# Edits to a minibinder against the poly-beta-hydroxybutyrate-responsive repressor

The target was the poly-beta-hydroxybutyrate-responsive repressor.

Target sequence: MPEKKNCCCNSKGNKMEKFLEACLLLLLKKQCAHGYGLIEQLEPLGFSPDDMNLSTLYRTLRKMEEKDQVKSSWEAGGGGPKKRVYDITAQGIKDLEEWREIFEFRKKRIEKFLDLYEKQCD

Starting binder sequence: GPADRRAQRALHRYQKRLSKAKSAEEAIRLGFEFLEELRKIVGMNSPQYRERAIIFLLMVSPWLD

Computed backbone of the complex, before any changes:
């Protein structure tokens, strides 16, 4: 692991939580969002909407805000009830680029593993 | 397609189990179990096999560092 990712482990250190954080940075780089919209966007990455609850998501986002990876604000002039909106910060963009490098390295090793694994299957 | 939706549901089930894992051994076991189930659902030559295998093994990989 690159040193920066070890420093980001000031949180609880849950392995799945770090994967979720990386996914959230990716989604928020695309556009700012409220938590409910993010649940739907996490589904293709393996997070079931039925199993992902808003409290877990907001807890993760709050930890990320404490690390200056994202910043929240209230939706101005929006229709309906006021909603908290999250946006990626400059620090979050830097962290996402480091995650991109980690995932590229891991993907290459996983692809090599799968090539070998496929040769051993019927 | 129906097989693709079954593969996606399997991914969700295994991600939930992985989130509860307490050891690298358990995470690795889940990785192999998922690959075998995925092979049965979509076949190893399917793009859907490869795509979901990579996603799940990326979730397992932090346990291996």

All structures and binding outcomes described here were predicted by computation, and none was measured.

## L11A + R50H

Binder L11, in helix 1, lay against target G46. Binder R50, in helix 3, formed salt bridges with target D115 and E118, hydrogen-bonded to the backbone of E111 and rested on L114. According to the structural model, L11A + R50H decreased binding to the target.

A11 had no steady contact, and H50 only grazed target E111, L114 and E118. Histidine is shorter than arginine and mostly uncharged, so the lost salt bridges were a likely cause, although the two edits were not separated.

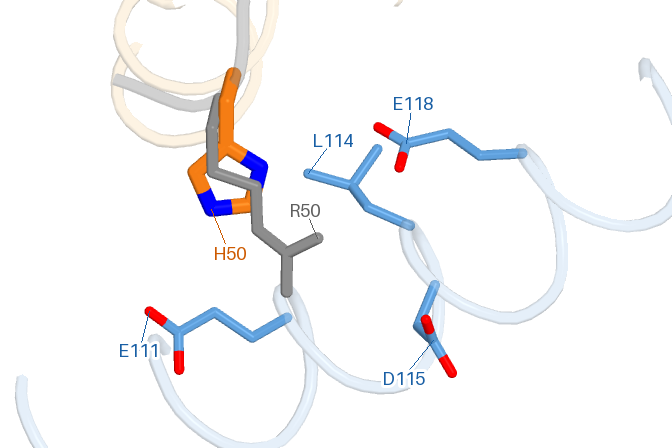
R50H beside target E111, L114, D115 and E118, with the old side chain in gray, the new one in orange and target residues in blue. Dashes in these pictures mark polar contacts in a single prediction; the text counts only contacts that most of the models share.

## L58E

Binder L58, in helix 3, sat against target R106 and I110. L58E in the binder was predicted to weaken binding greatly.

The variant could not be placed reliably on the target. Glutamate might have paired with target R106, but the result suggested that burying a charge beside nonpolar I110 cost more than any such pairing could return.

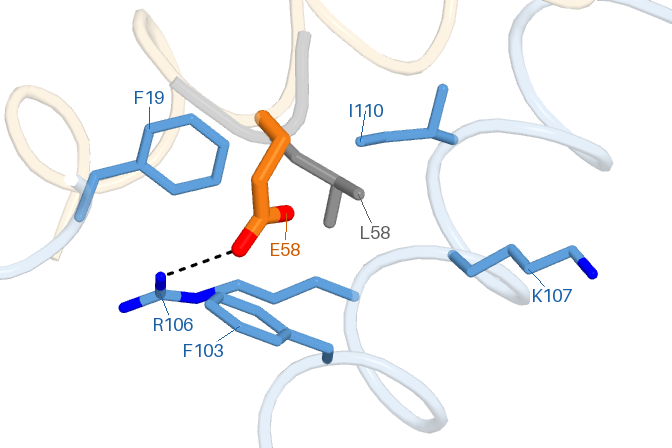
L58E with target F19, F103, R106, K107 and I110.

## R39E + Y49D

Binder R39, in helix 2, brushed target C121, and binder Y49, in helix 3, had marginal contact with target Y117 and E118. Introducing R39E + Y49D lowered the binder's predicted affinity.

No dependable bound arrangement emerged. Both edits added negative charge near an acidic stretch of the target that includes D115 and E118, making repulsion plausible. Loss of the tyrosine ring may also have contributed.

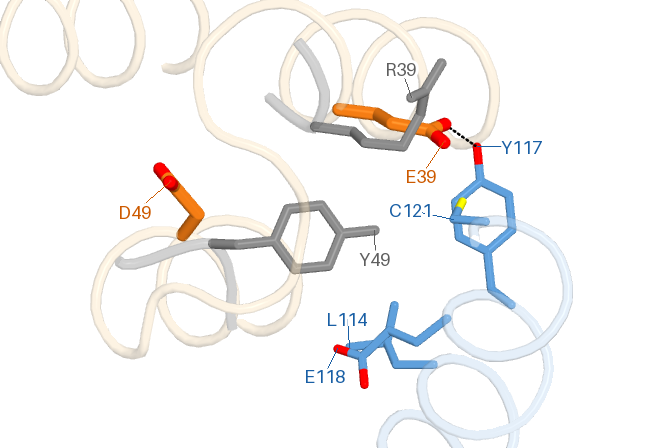
R39E + Y49D with target L114, Y117, E118 and C121.

## F32L

Binder F32, in helix 2, contacted the aromatic target residues F113 and Y117. The computed verdict on F32L was that it made little difference, and the starting design remained the incumbent.

L32 kept the contact with target F113 but lost Y117, while binder M59 gained one with target G46. A smaller hydrophobic side chain apparently sufficed here.

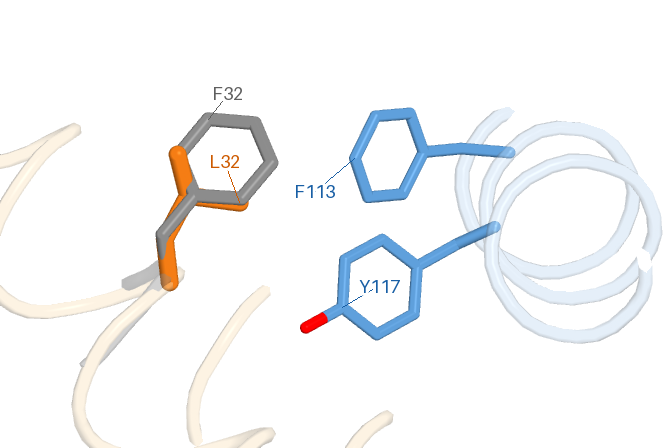
F32L with target F113 and Y117.

## H12K + L35M

Binder H12, in helix 1, hydrogen-bonded to the side chain and backbone of target E43 and touched loop residues G46 and S48. Binder L35, in helix 2, lay against target L114 and Y117. With H12K + L35M, the binder was predicted to bind more weakly than the incumbent.

K12 formed a salt bridge with target E43 and still met S48, but lost G46 and the hydrogen bonds. M35 shifted to target F113, and binder Q8 lost its bond to the target E43 backbone. The new charge pair apparently did not offset these changes, and either edit could have been responsible.

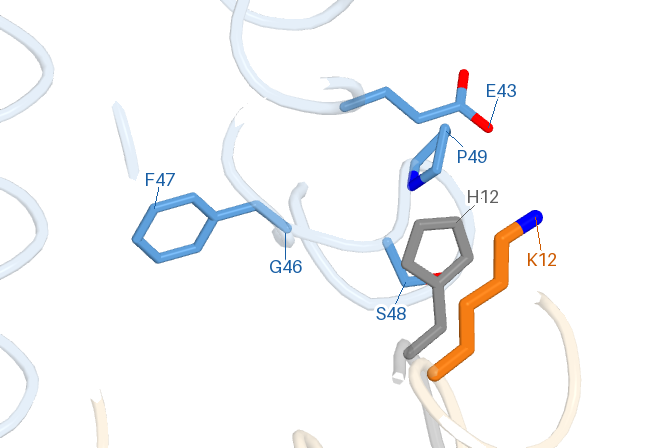
H12K with target E43, G46, F47, S48 and P49.

## D65L

D65, the binder's terminal residue, formed a salt bridge with target R106. When binding was modelled for D65L, the variant bound less strongly than the incumbent.

L65 scarcely reached target R106. Binder S61 gained a hydrogen bond to that arginine, but this seemingly did not replace the lost attraction between opposite charges.

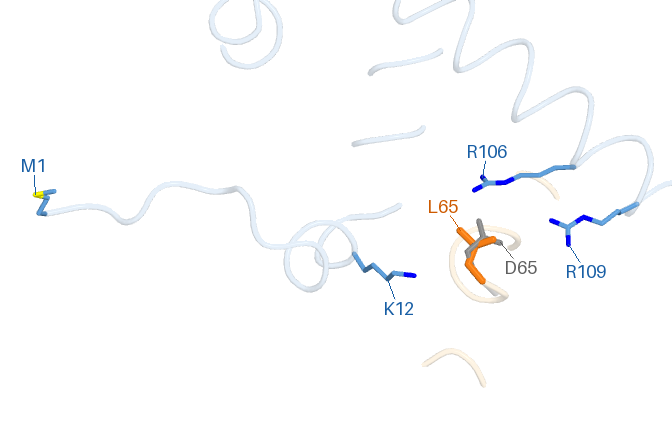
D65L with target M1, K12, R106 and R109.

## W63Y

Binder W63, near the end of helix 3, rested against target K15. In the structural model, W63Y increased binding, and this variant became the incumbent.

Y63 rested against the same lysine. Either ring can lie along the hydrocarbon part of a lysine side chain, and the contacts did not explain the preference for tyrosine.

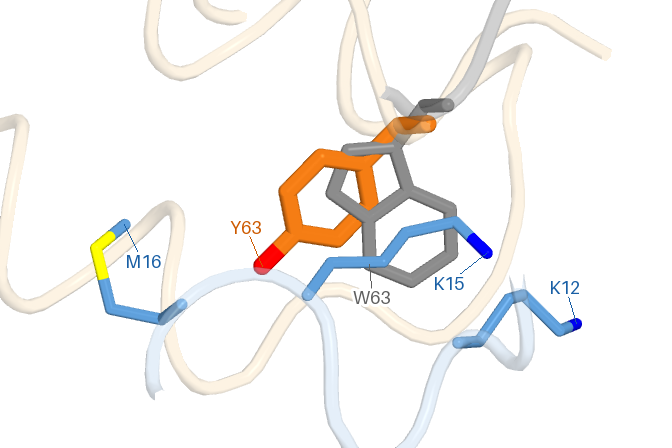
W63Y with target K12, K15 and M16.

## R50G

In the incumbent, now carrying W63Y, binder R50 touched target L114 and formed salt bridges with D115 and E118. R50G in the binder sharply weakened predicted binding.

The model gave no trustworthy placement of the binder. Glycine removes the charged side chain and also tends to destabilize helices, which may explain why the penalty was larger than in the variant with histidine here.

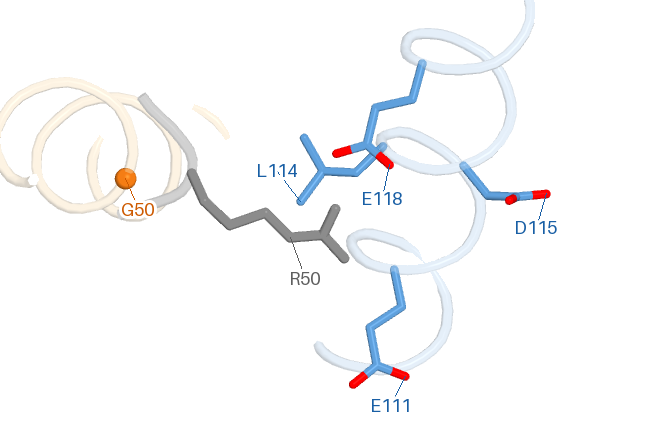
R50G with target E111, L114, D115 and E118.

## Q8K

Binder Q8, in helix 1, lay against target E43 and hydrogen-bonded to its side chain and backbone. Introducing Q8K lowered the computed affinity.

K8 still touched target E43 but made neither hydrogen bonds nor a salt bridge. The glutamine amide probably suited the local geometry better, and placing opposite charges close together was not enough to pair them.

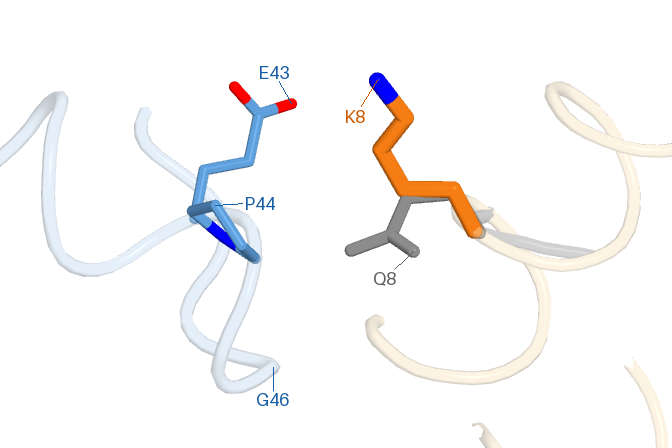
Q8K with target E43, P44 and G46.

## M44R + L58A

Binder M44, in the loop between helices 2 and 3, contacted target E118 and C121, while binder L58 met target R106 and I110. The prediction for M44R + L58A was strongly detrimental.

R44 gained a salt bridge with target D122 and a hydrogen bond to the C121 backbone. A58, however, hardly reached its former partners, and binder Q15, S19 and R50 lost contacts with target F47, M16 and L114, respectively. Reduced nonpolar packing plausibly outweighed the polar gains, though neither edit was tested alone.

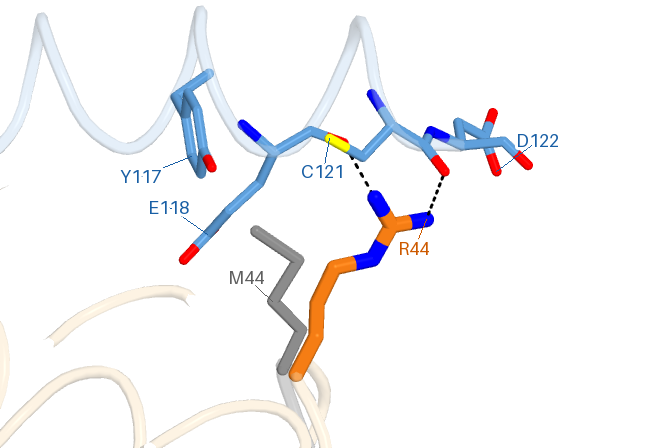
M44R with target Y117, E118, C121 and D122.

## H12F + N45K

Binder H12 hydrogen-bonded to target E43 and touched G46 and S48, whereas binder loop residue N45 had no stable contact. With H12F + N45K, the binder was predicted to bind more strongly than the incumbent, and both edits were carried forward alongside W63Y.

F12 spread across target E43, G46, F47, S48 and P49, and binder L57 gained contact with target F113. Broader coverage of the target loop may have outweighed the hydrogen bonds that binder positions 8 and 12 lost to the E43 side chain. K45 made no steady contact, but a longer-range effect of its charge could not be excluded.

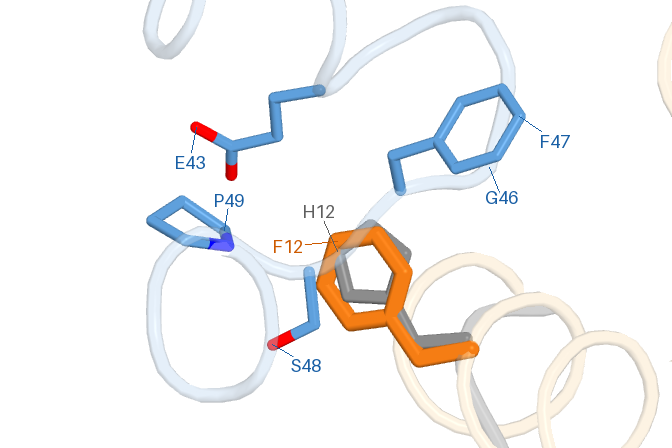
H12F with target E43, G46, F47, S48 and P49.

## K16R

Binder K16, in helix 1, formed a salt bridge with target D51. When binding was computed for K16R, the variant bound less strongly than the incumbent.

R16 preserved the salt bridge and added packing against target D51, so the contacts did not account for the decline.

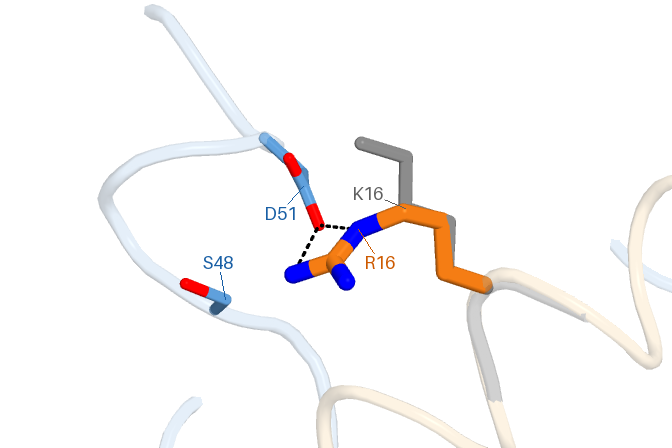
K16R with target S48 and D51.

## L35V

Binder L35 sat against L114 and Y117 on the target's last helix. According to the model, L35V decreased binding by a large margin.

V35 retained both partners, but binder L57 lost target F113 and L114, and binder S19 lost target M16. Valine is shorter, beta-branched and less favorable in helices, so it may have disturbed how the binder's helices were presented to the target.

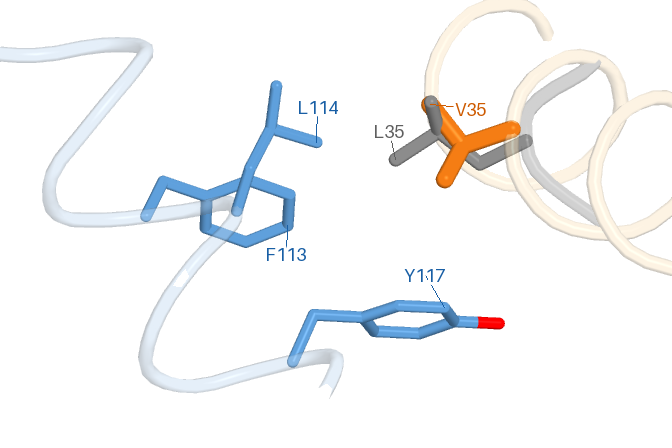
L35V with target F113, L114 and Y117.

## L35Y + R39Y

In helix 2 of the incumbent, L35 contacted target L114 and Y117, and R39 had no persistent partner on the target. L35Y + R39Y was predicted to weaken binding severely.

The bound structure was too uncertain to interpret. Crowding by tyrosine at position 35 would fit a need for leucine's shape, as the methionine and valine variants also suggested, but the share due to R39Y was unknown.

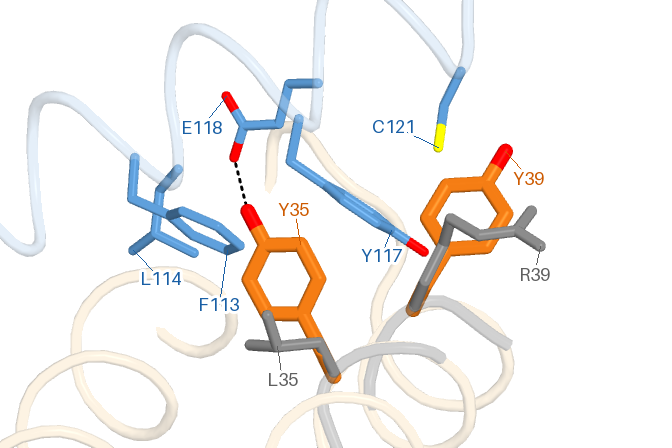
L35Y + R39Y with target F113, L114, Y117, E118 and C121.

## M44D + L58W

Binder M44 lay against target Y117, E118 and C121, and binder L58 against target R106 and I110. Introducing M44D + L58W greatly lowered the expected affinity.

No reliable complex was obtained. Aspartate may have been repelled by target E118, and tryptophan may have been too bulky for the space that leucine filled. The two effects could not be distinguished.

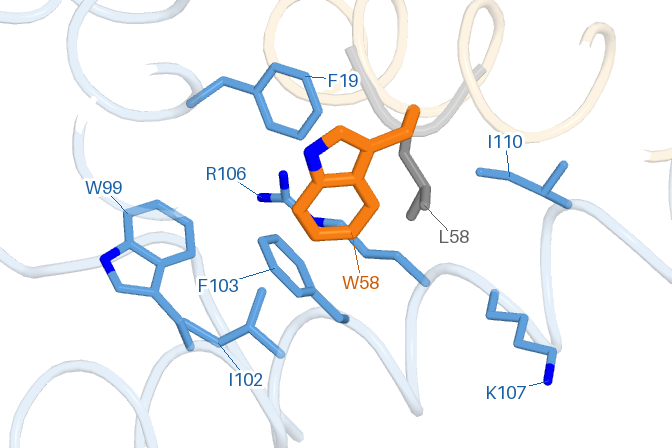
L58W with target F19, W99, I102, F103, R106, K107 and I110.

## Y49I

Binder Y49 made only glancing contact with target Y117 and E118. The computed verdict on Y49I was detrimental.

I49 had no steady target contact. Binder F12, M44 and L57 lost target P49, C121 and F113, respectively, although binder R39 gained C121 and M59 gained G46. These scattered changes suggested that tyrosine helped position other interface residues.

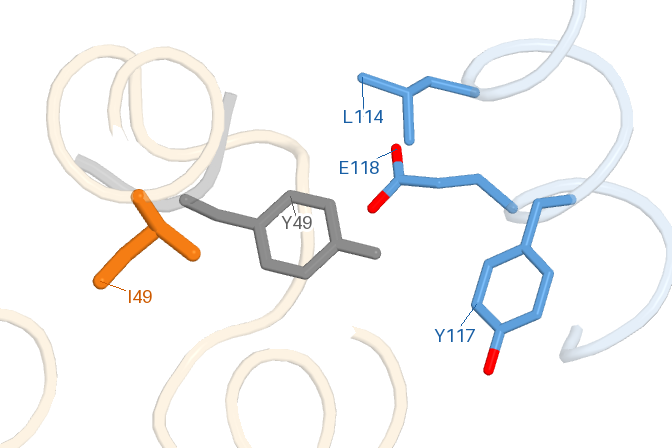
Y49I with target L114, Y117 and E118.

## P62M

Binder P62, late in helix 3, touched only target K15. With P62M, the binder was predicted to bind far more strongly than the incumbent, which it replaced.

M62 reached target K18, F19, W99 and F103. Its long, flexible, nonpolar side chain probably filled a largely aromatic patch that proline could not reach. Removing proline may also have made the end of the helix more regular.

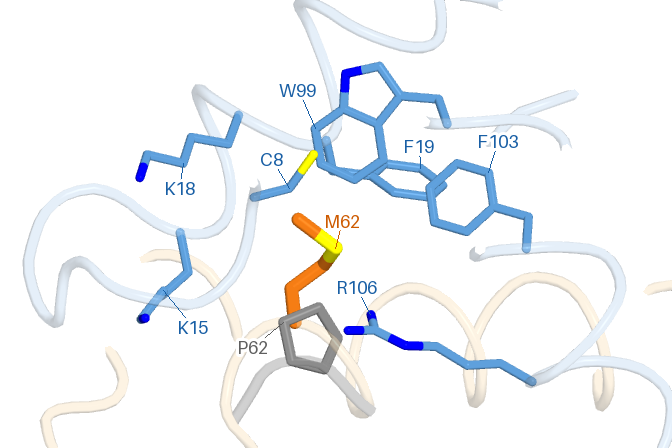
P62M with target C8, K15, K18, F19, W99, F103 and R106.

## Q15L

Binder Q15, in helix 1, lay against target loop residues G46 and F47. When binding was modelled for Q15L, the variant bound much less strongly than the incumbent.

L15 kept target G46 but lost F47. Binder L18 and S19 also lost target M16, and binder L58 lost target I110, although binder S61 gained a backbone hydrogen bond with target R106. Branched leucine may have fitted the loop poorly and shifted the binder, so added hydrophobicity alone was apparently no advantage here.

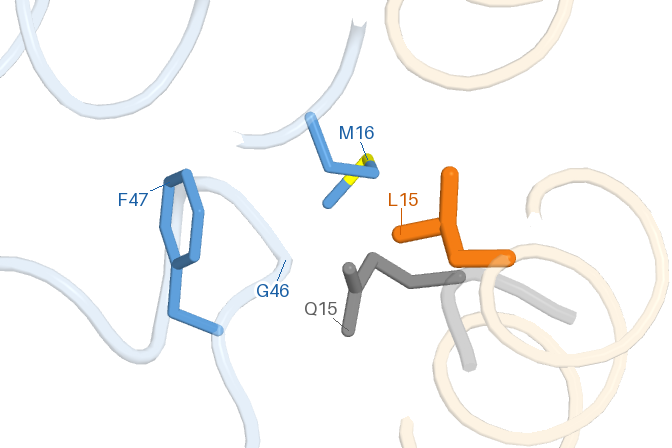
Q15L with target M16, G46 and F47.

## Final design: H12F + N45K + P62M + W63Y

The best design overall carried these four edits. It was predicted to bind far more strongly than the starting design, and its interface was modelled with confidence.

Final binder sequence: GPADRRAQRALFRYQKRLSKAKSAEEAIRLGFEFLEELRKIVGMKSPQYRERAIIFLLMVSMYLD

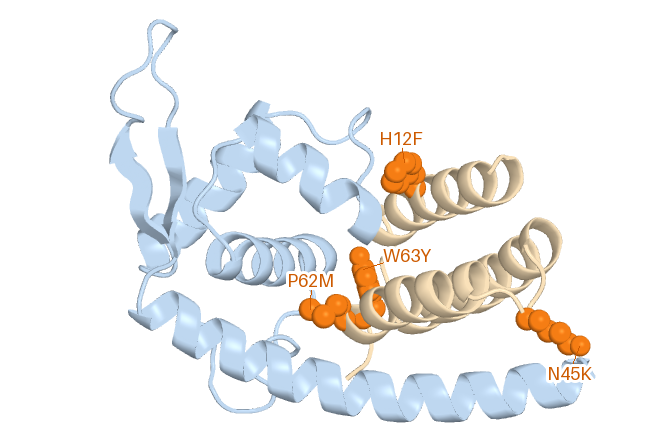
The whole final complex, with the target in pale blue, the binder in pale orange and the side chains that differ from the start as orange spheres.

## What the predictions favored

The predictions favored a closely fitted hydrophobic center. Binder M62 engaged target F19, W99 and F103, with binder M59 also meeting F19, while binder L35, L57 and L58 covered the target helix bearing I110, F113, L114 and Y117. Every variant that replaced leucine at binder position 35 or 58 fared worse, whereas position 32 accepted either phenylalanine or leucine. Tyrosine was preferred to tryptophan at position 63 and to isoleucine at position 49.

Along target E43 to D51, the favored binder residues were glutamine at positions 8 and 15, lysine at 16 and phenylalanine at 12, the last tested only together with N45K. At the edges, the predictions favored complementary charges, with binder R50 facing target D115 and E118, and binder D65 facing target R106.

The predictions argued against removing those salt bridges, placing a negative charge at binder position 58 or shortening L35 to valine. Less directly, because the evidence came from paired edits, they also disfavored bulky aromatics at positions 35 and 58, alanine at 58, and acidic residues near the acidic end of the target's last helix.